A binder at this site must pack against nonpolar side chains that lie among charged residues and exposed backbone groups, while compensating for the water it displaces from those polar neighbours. The target is an ArsR family transcriptional regulator from Methanoregula sp., and the binder is a nanobody. All structures and binding changes described here are computed, not measured in the laboratory.

Target sequence: MPGRNVQYFTEKEEEFTHLLIGIGFPRTVAKVLVFLGNTSEATSRDIERGADLRQPEVSIAMQYLHERGWIASRLVRTNSIGRPQNLISLSRPIAEIIDHIQTEKEGEIRKKMALTRKIRNYVTPV

Starting nanobody: QVQLVESGGGLVQAGGSLRLSCAASGSTSNIYFMGWYRQAPGKQRDFLAVINRGGATSYADSVKGRFTISRDNAKNTAYLQMNSLKVEDTAVYYCAAAGTGFFSTAYWGQGTQVTVSS

The predicted pose of the binder on its target:
């Protein structure tokens, strides 16, 4: 029996990642968010491997997610002598994060549509 | 199957405090998030607070600083301490629980009424 499984994004997770990129999220942020969506807690190393990203990319993405209040980190000792591990987790369920994103994007779309109508009316009056 | 039972609701004067509890039973090993929502008559359900198994919390801006969520993992129970209550906090308060993952089912309690009088 294999000693461990290499985690890869499923076809649905890849599709979800592409959808997030398509609505304007940076690729690295989308990949980290999708990875954490299926994980309870993870080290930075776990995220690098699971999302197939380099350490600097993970660091930037985590900063983005942390500023949004969507991730938290905590120090945990695995034993009394070992170095503490920094564990990262979603602070909100992925469904709630998606609801927030949807509301945000719908608002942005409405504002842009209103601006395009004003532009049209400016050059082509009633 | 997960069952959620809220308690601690009731009538309280503005400026007062209440502590809500939500006990989970059944297949609780799959619960990662526990949270609180509320719904006033004629309004959509509002997110209030959530806590994950590791203790990380997140709050809606409208209750930040007044409400505190906590949990006791051994008892599979979440708590919502509500301070400085306002008439606008009057609503049915719902406990929710979910696991990790994109397909995790959310479980909901029956709700408990909180009424804040002036």
């Amino acid at each position: 029996m294999p000693g461990r499984n290499v985690q890869y994004f499923t076809e649905k997770e890849e599709e979800f990642t592409h959808l997030l990129i398509g609505i304007g999220f940076p690729r690295t942020v989308a990949k980290v968010l999708v990875f954490l969506g299926n994980t309870s807690e993870a080290t930075s190393r776990d995220i690098e491997r699971g999302a197939d990203l380099r350490q600097p990319e993970v660091s930037i993405a985590m900063q983005y997610l942390h500023e949004r209040g969507w991730i938290a980190s905590r120090l945990v000792r695995t034993n009394s002598i070992g170095r503490p591990q920094n564990l990262i987790s979603l602070s909100r369920p992925i469904a709630e994060i998606i609801d927030h994103i949807q509301t945000e994007k719908e608002g942005e779309i409405r504002k842009k549509m209103a601006l395009t109508r004003k532009i049209r009316n400016y050059v082509t009056p009633v | 199957q997960v069952q959620l039972v809220e308690s601690g609701g009731g009538l309280v004067q503005a400026g007062g405090s209440l502590r809500l509890s939500c006990a989970a039973s059944g297949s609780t090993s799959n619960i990662y998030f526990m949270g609180w929502y509320r719904q006033a008559p004629g309004k959509q359900r509002d997110f209030l607070a959530v806590i994950n198994r590791g203790g990380a919390t997140s709050y809606a801006d409208s209750v930040k600083g007044r409400f505190t969520i906590s949990r006791d993992n051994a008892k599979n129970t979440a708590y919502l301490q509500m301070n400085s209550l306002k008439v606008e906090d009057t609503a049915v308060y719902y406990c929710a629980a979910a696991g990790t993952g994109f397909f995790s089912t959310a479980y909901w309690g029956q709700g408990t009424q909180v009424t804040v009088s002036s």

Numbering runs sequentially along each chain and follows no antibody scheme; residues belong to the binder unless assigned to the target. In the starting model, Phe33 of CDR1, framework Phe47 and several CDR2 residues gather around the target's Ser89–Pro93 segment, while Phe102 of CDR3 rests against target helices. Each trial modifies the incumbent, the best design so far.

The first trial makes the CDR3 swap Thr100→Ser, and its predicted effect is weaker binding. Threonine lies against target Ser40, whereas serine only grazes target Gly37 and Ser40. The missing methyl group probably supplies useful packing.

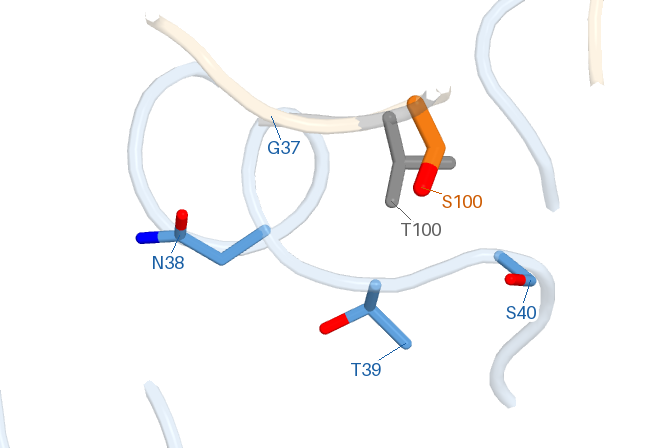
Thr100→Ser beside target Gly37, Asn38, Thr39 and Ser40, with the old side chain gray, the new one orange and target residues blue. Each close-up shows one of several predicted models, with close polar atoms joined by dashes; the text counts only contacts that most of the models share.

In the second trial, the CDR1 variant Tyr32→Gly shows a large loss of predicted affinity. Tyrosine packs against target Ser40 and hydrogen-bonds to its backbone; glycine keeps no stable contact, and framework Tyr37 loses its packing against target Glu96. Removing the side chain entirely may also loosen the loop.

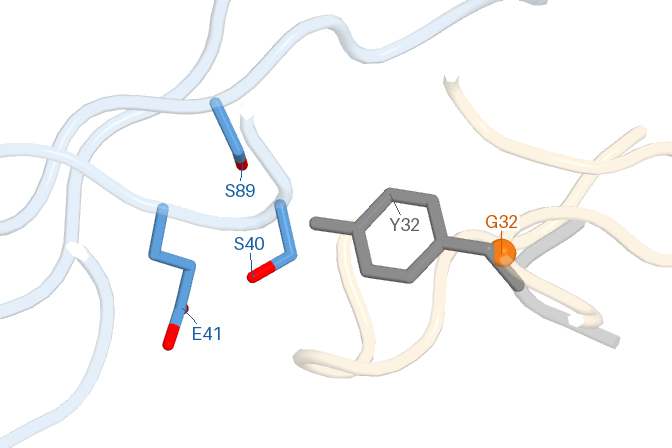
Tyr32→Gly with target Ser40, Glu41 and Ser89.

Phe33→Asn, the third trial, is predicted to render the nanobody a far less potent binder. The phenyl ring covers target Leu90, Arg92 and Pro93, a surface that a small polar amide seems ill suited to bury. The variant cannot be placed reliably, so its contacts are unknown.

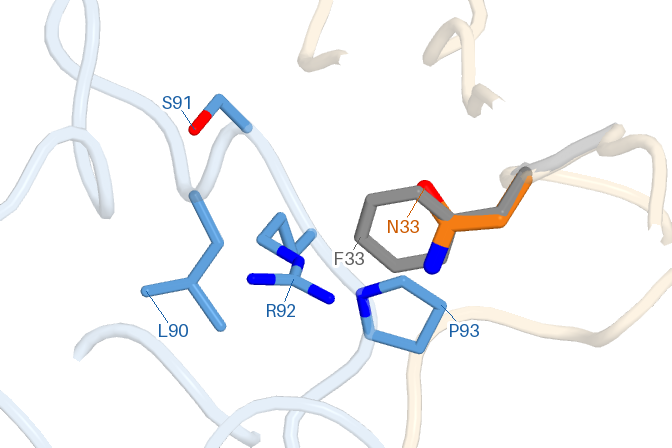
Phe33→Asn laid onto the earlier design's pose, with target Leu90, Ser91, Arg92 and Pro93.

For the fourth trial, Phe33→Ile, modelled binding deteriorates sharply relative to the incumbent. Again no dependable binding geometry emerges. Hydrophobicity alone appears insufficient: a flat aromatic face may fit target Arg92 and Pro93 in a way that a branched chain cannot.

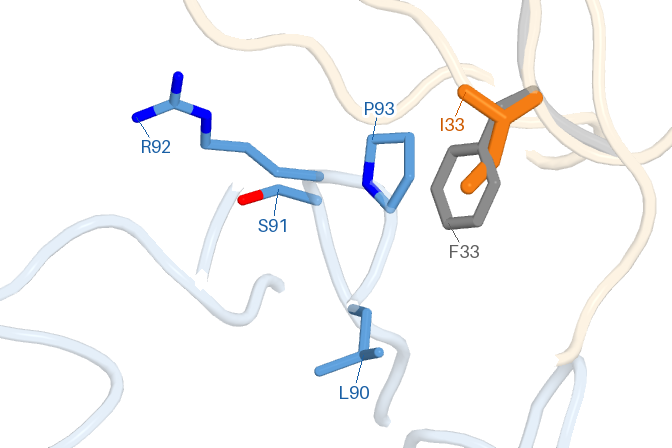
Phe33→Ile superimposed on the earlier design's pose, with target Leu90 through Pro93.

When it comes to Thr100→Val, the fifth trial, predicted binding gets better. Valine replaces threonine's hydroxyl with a methyl, and packing extends from target Ser40 to Asn38 and Thr39 as well. Together with the serine result, this suggests that compact nonpolar bulk suits the position despite its polar neighbours. Val100 is carried forward.

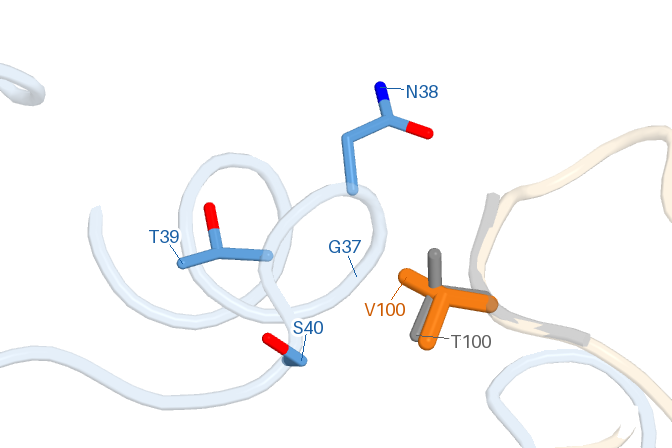
Thr100→Val with target Gly37, Asn38, Thr39 and Ser40.

If the binder takes on Ser58→Gln in CDR2, as in the sixth trial, its engagement is expected to be about the same. Serine hydrogen-bonds to target Arg92; the longer glutamine bonds instead to the backbone of target Gly69 while still touching Arg92. Val50 loses contact with target Pro93. The exchange appears roughly even, and the incumbent keeps Ser58.

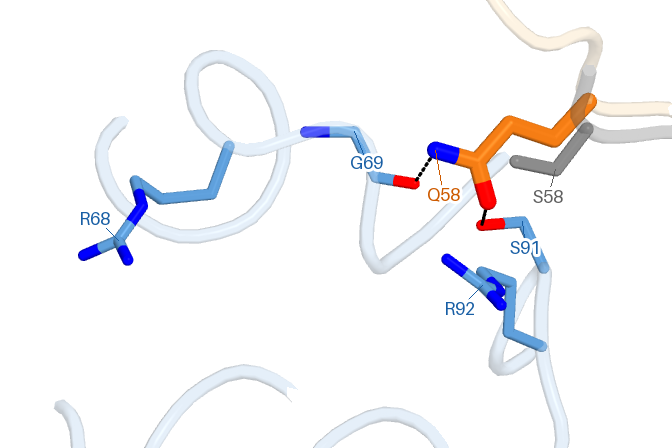
Ser58→Gln with target Arg68, Gly69, Ser91 and Arg92.

The seventh trial introduces Ala56→Thr in CDR2, with the expected effect of weakening binding. Alanine just brushes target Ala72 and Ser89, whereas threonine packs against target Ala72 and Ser91. The closer contact does not explain the loss.

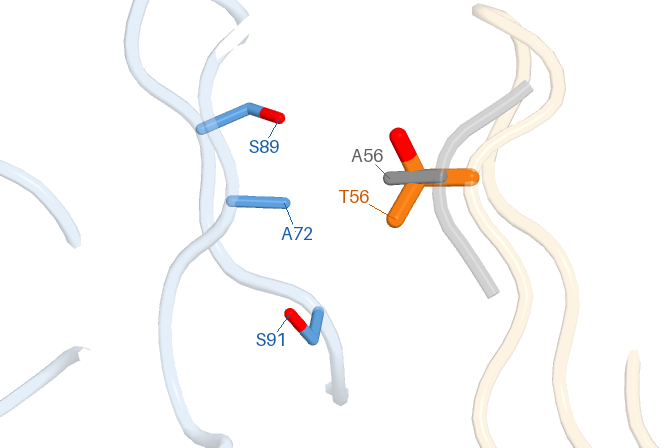
Ala56→Thr with target Ala72, Ser89 and Ser91.

The eighth trial combines Phe33→Tyr with Gly54→Tyr and yields a gain in predicted affinity. The ring at 33 stays on target Arg92 and Pro93 but no longer packs against Leu90. In CDR2, where glycine scarcely reaches target Glu41 and Arg74, Tyr54 lies against both and against target Ser40, which Val100 relinquishes. This added surface is a plausible cause, although neither swap is tested alone. Both enter the incumbent.

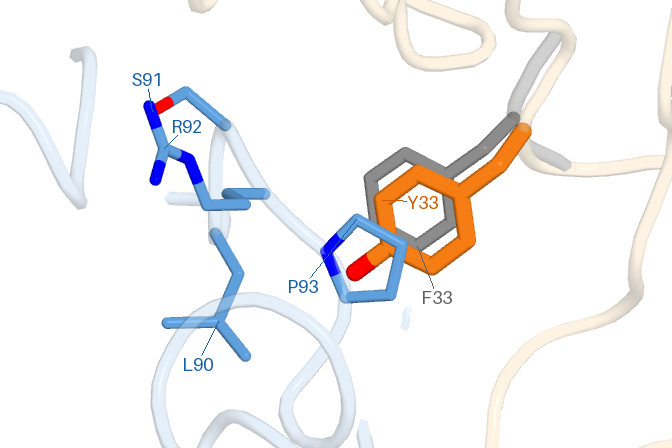
Phe33→Tyr with target Leu90, Ser91, Arg92 and Pro93.

Asn52→Thr, the ninth trial, renders the modelled binder less potent. This CDR2 asparagine hydrogen-bonds to target Ser89 and the backbone of target Leu90; threonine hardly meets either and is probably too short to replace the amide. Nearby contacts rearrange, and a new bond from Tyr33 to the same backbone evidently does not compensate.

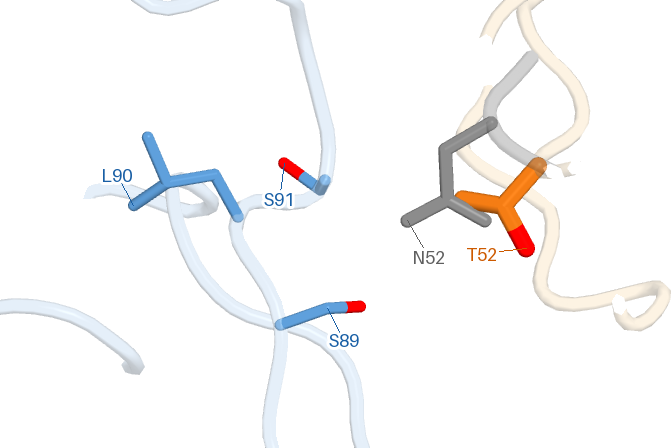
Asn52→Thr with target Ser89, Leu90 and Ser91.

For the tenth trial, Asn30→Ser with Tyr54→His, computed binding persists essentially unchanged. Position 30 in CDR1 has no consistent contact in either form. His54 gives up target Ser40 but still covers target Glu41 and Arg74, adding a hydrogen bond to the latter, while Ser58 gains one to the backbone of target Gly69. A smaller ring thus seems acceptable, but neither swap is retained.

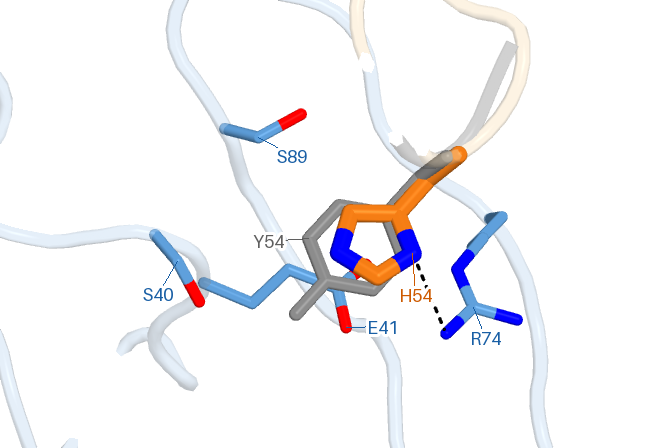
Tyr54→His with target Ser40, Glu41, Arg74 and Ser89.

As for Val100→Gln with Gly101→Tyr, the eleventh trial, predicted binding gets worse. Gln100 keeps target Thr39 and bonds to target Ser40, while Tyr101 takes over the packing against target Asn38. However, the backbone hydrogen bonds from position 101 to target Gly37 and from Phe102 to target Asn38 disappear. Glycine may permit the close approach these bonds need, though the two swaps cannot be separated.

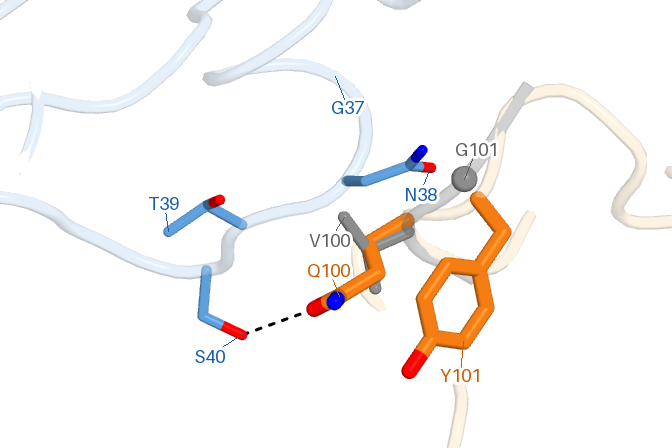
Val100→Gln and Gly101→Tyr with target Gly37 through Ser40.

If the binder adopts Tyr32→Arg and Tyr33→Arg, as in the twelfth trial, engagement is predicted to be severely impaired. The rings that meet target Ser40, Arg92 and Pro93 are gone, and the variant's placement is uncertain. Lost aromatic packing and positive charge near target Arg92 could both contribute.

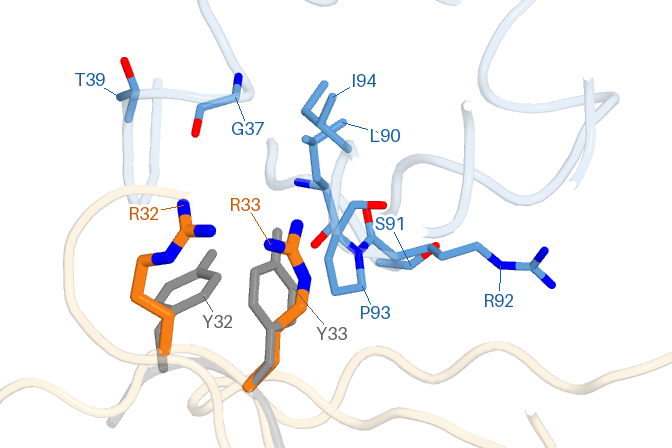
Tyr32→Arg and Tyr33→Arg laid onto the earlier design's pose, with target Gly37, Thr39 and Leu90 through Ile94.

The thirteenth trial pairs Val50→Ile with Ser58→His in CDR2, and the predicted effect is weaker binding. Isoleucine touches target Arg92 and Pro93 as valine does. Histidine trades the hydrogen bond to target Arg92 for one to the backbone of target Gly69; Tyr59 also loses its backbone bond to Arg92, and Phe47 leaves target Glu96. Since glutamine makes a similar trade without penalty, crowding around the arginine by either new residue is a possible explanation.

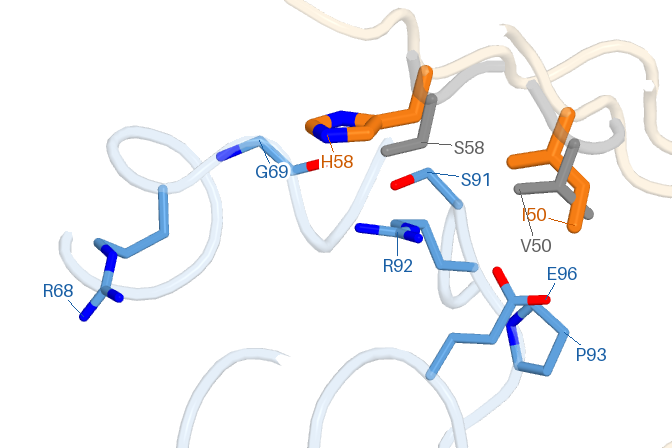
Ser58→His and Val50→Ile with target Gly69, Arg92, Pro93 and Glu96.

In the fourteenth trial, the variant Phe102→Ile gains predicted affinity. Isoleucine keeps the ring's partners, target Phe16, Val34, Gly37, Asn38 and Ile94, along with the backbone bond to Asn38. Neighbouring Phe103 now also reaches target Phe16, suggesting that the smaller residue lets the loop settle more closely. Ile102 joins the incumbent.

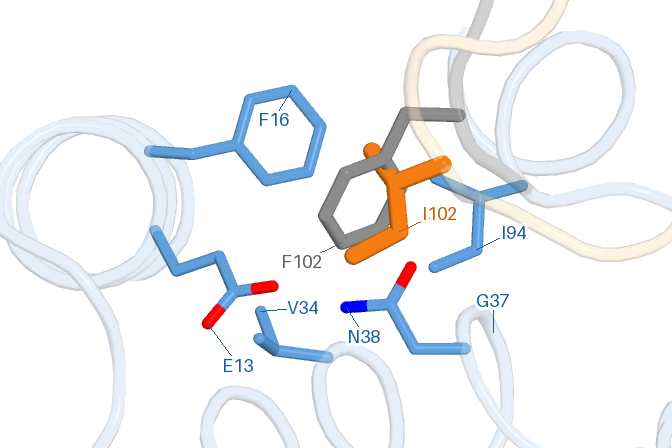
Phe102→Ile with target Glu13, Phe16, Val34, Gly37, Asn38 and Ile94.

Tyr32→Asn, the fifteenth trial, is predicted to leave the binder about as potent as before. Asparagine loses the hydrogen bond and most of the packing at target Ser40, but Tyr54 now bonds to that serine and Val100 leans against it. These neighbours, both absent when glycine is tried at 32, may compensate. The incumbent stands.

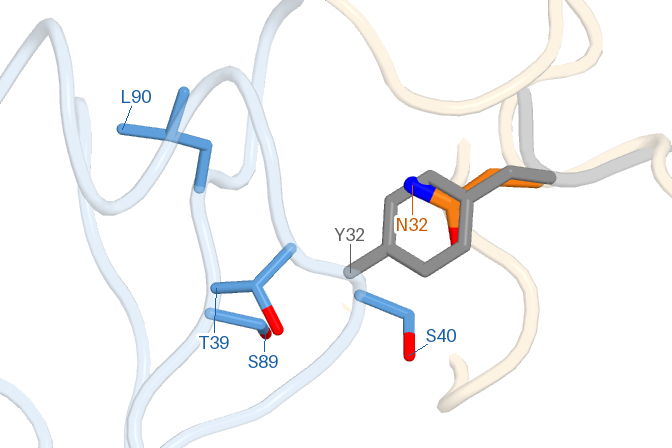
Tyr32→Asn with target Thr39, Ser40, Ser89 and Leu90.

For the sixteenth trial, Tyr32→Phe, modelled binding remains level with the incumbent. The ring still meets target Ser40, now joined by Val100, but cannot hydrogen-bond to its backbone. The hydroxyl appears dispensable in this background, though Tyr32 stays.

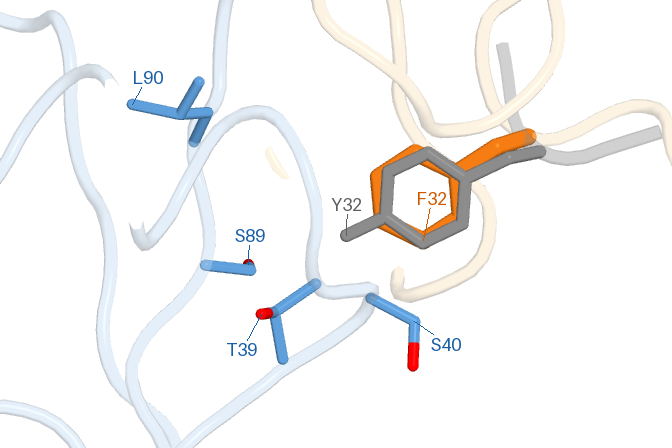
Tyr32→Phe with target Thr39, Ser40, Ser89 and Leu90.

Turning to Ile102→His with Phe103→Asp, the seventeenth trial, predicted binding gets much worse. In the incumbent, Ile102 occupies a largely nonpolar patch and Phe103 spans target Lys12, Glu13 and Phe16; the variant has no trustworthy docked arrangement. Burying polar groups, including a carboxylate near target Glu13, is probably costly, but each swap's share is unknown.

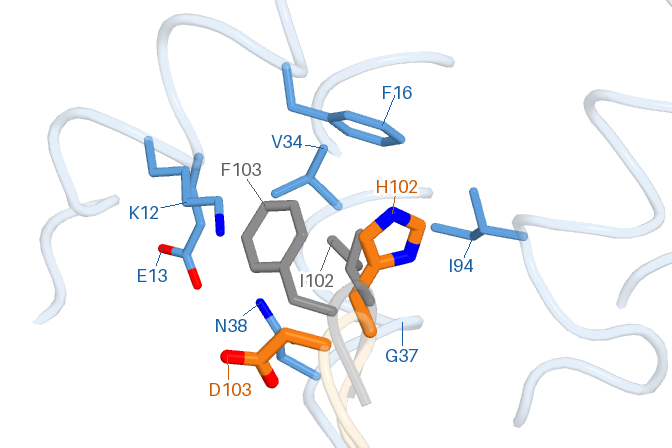
Ile102→His and Phe103→Asp laid onto the earlier design's pose, with target Lys12, Glu13, Phe16, Val34 and Ile94.

If the binder carries Ala106→Pro, as in the eighteenth trial, engagement is expected to be preserved. Neither residue at this CDR3 position makes lasting contact with the target, and the loop apparently tolerates proline's restricted backbone. The swap is not kept.

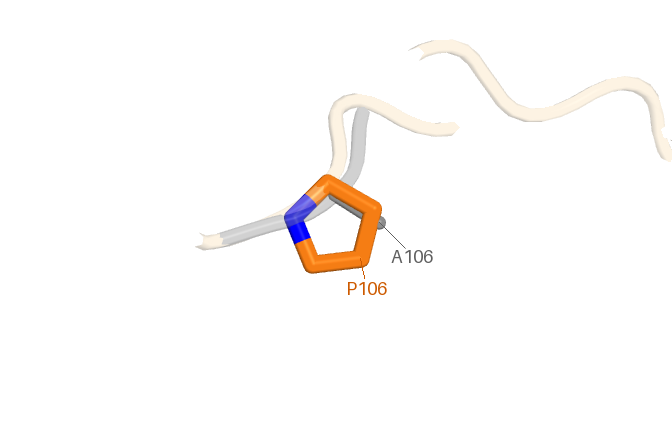
Ala106→Pro, with no target residue near enough to be drawn.

The best design overall is that of the fourteenth trial, carrying Phe33→Tyr, Gly54→Tyr, Thr100→Val and Phe102→Ile. It is predicted to bind far better than the starting nanobody, and its interface is modelled with confidence.

Final sequence: QVQLVESGGGLVQAGGSLRLSCAASGSTSNIYYMGWYRQAPGKQRDFLAVINRYGATSYADSVKGRFTISRDNAKNTAYLQMNSLKVEDTAVYYCAAAGVGIFSTAYWGQGTQVTVSS

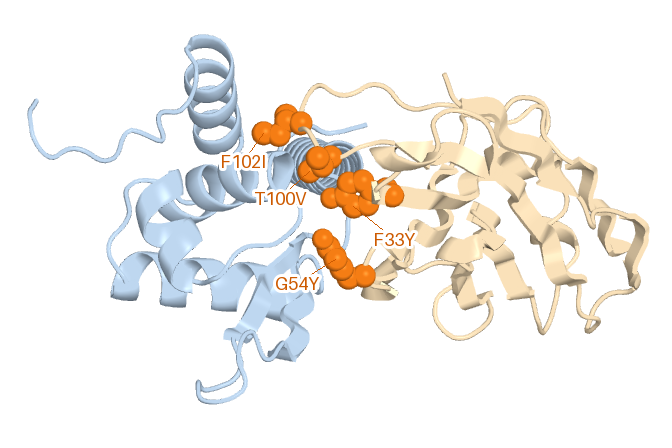
The final complex, with the target pale blue, the binder pale orange and side chains that differ from the start as orange spheres.

For this target, the predictions favor an aromatic ring at binder position 33 over target Arg92 and Pro93, with Asn52 bonding to target Ser89 and Leu90. In CDR3 they favor compact, nonpolar Val100, a backbone at Gly101 that pairs with target Gly37, and hydrophobic residues at 102 and 103 around target Phe16, with isoleucine preferred to phenylalanine at 102. Tyrosine or histidine at 54 appears to suit target Glu41 and Arg74, although both are seen only in paired swaps. In the improved background, position 32 accepts tyrosine, phenylalanine or asparagine. The predictions argue against glycine at 32, nonaromatic residues at 33, threonine at 52 or 56 and serine at 100. Among paired swaps, they disfavor arginines at 32 and 33, added bulk at 50 and 58 or at 100 and 101, and polar or charged residues at 102 and 103.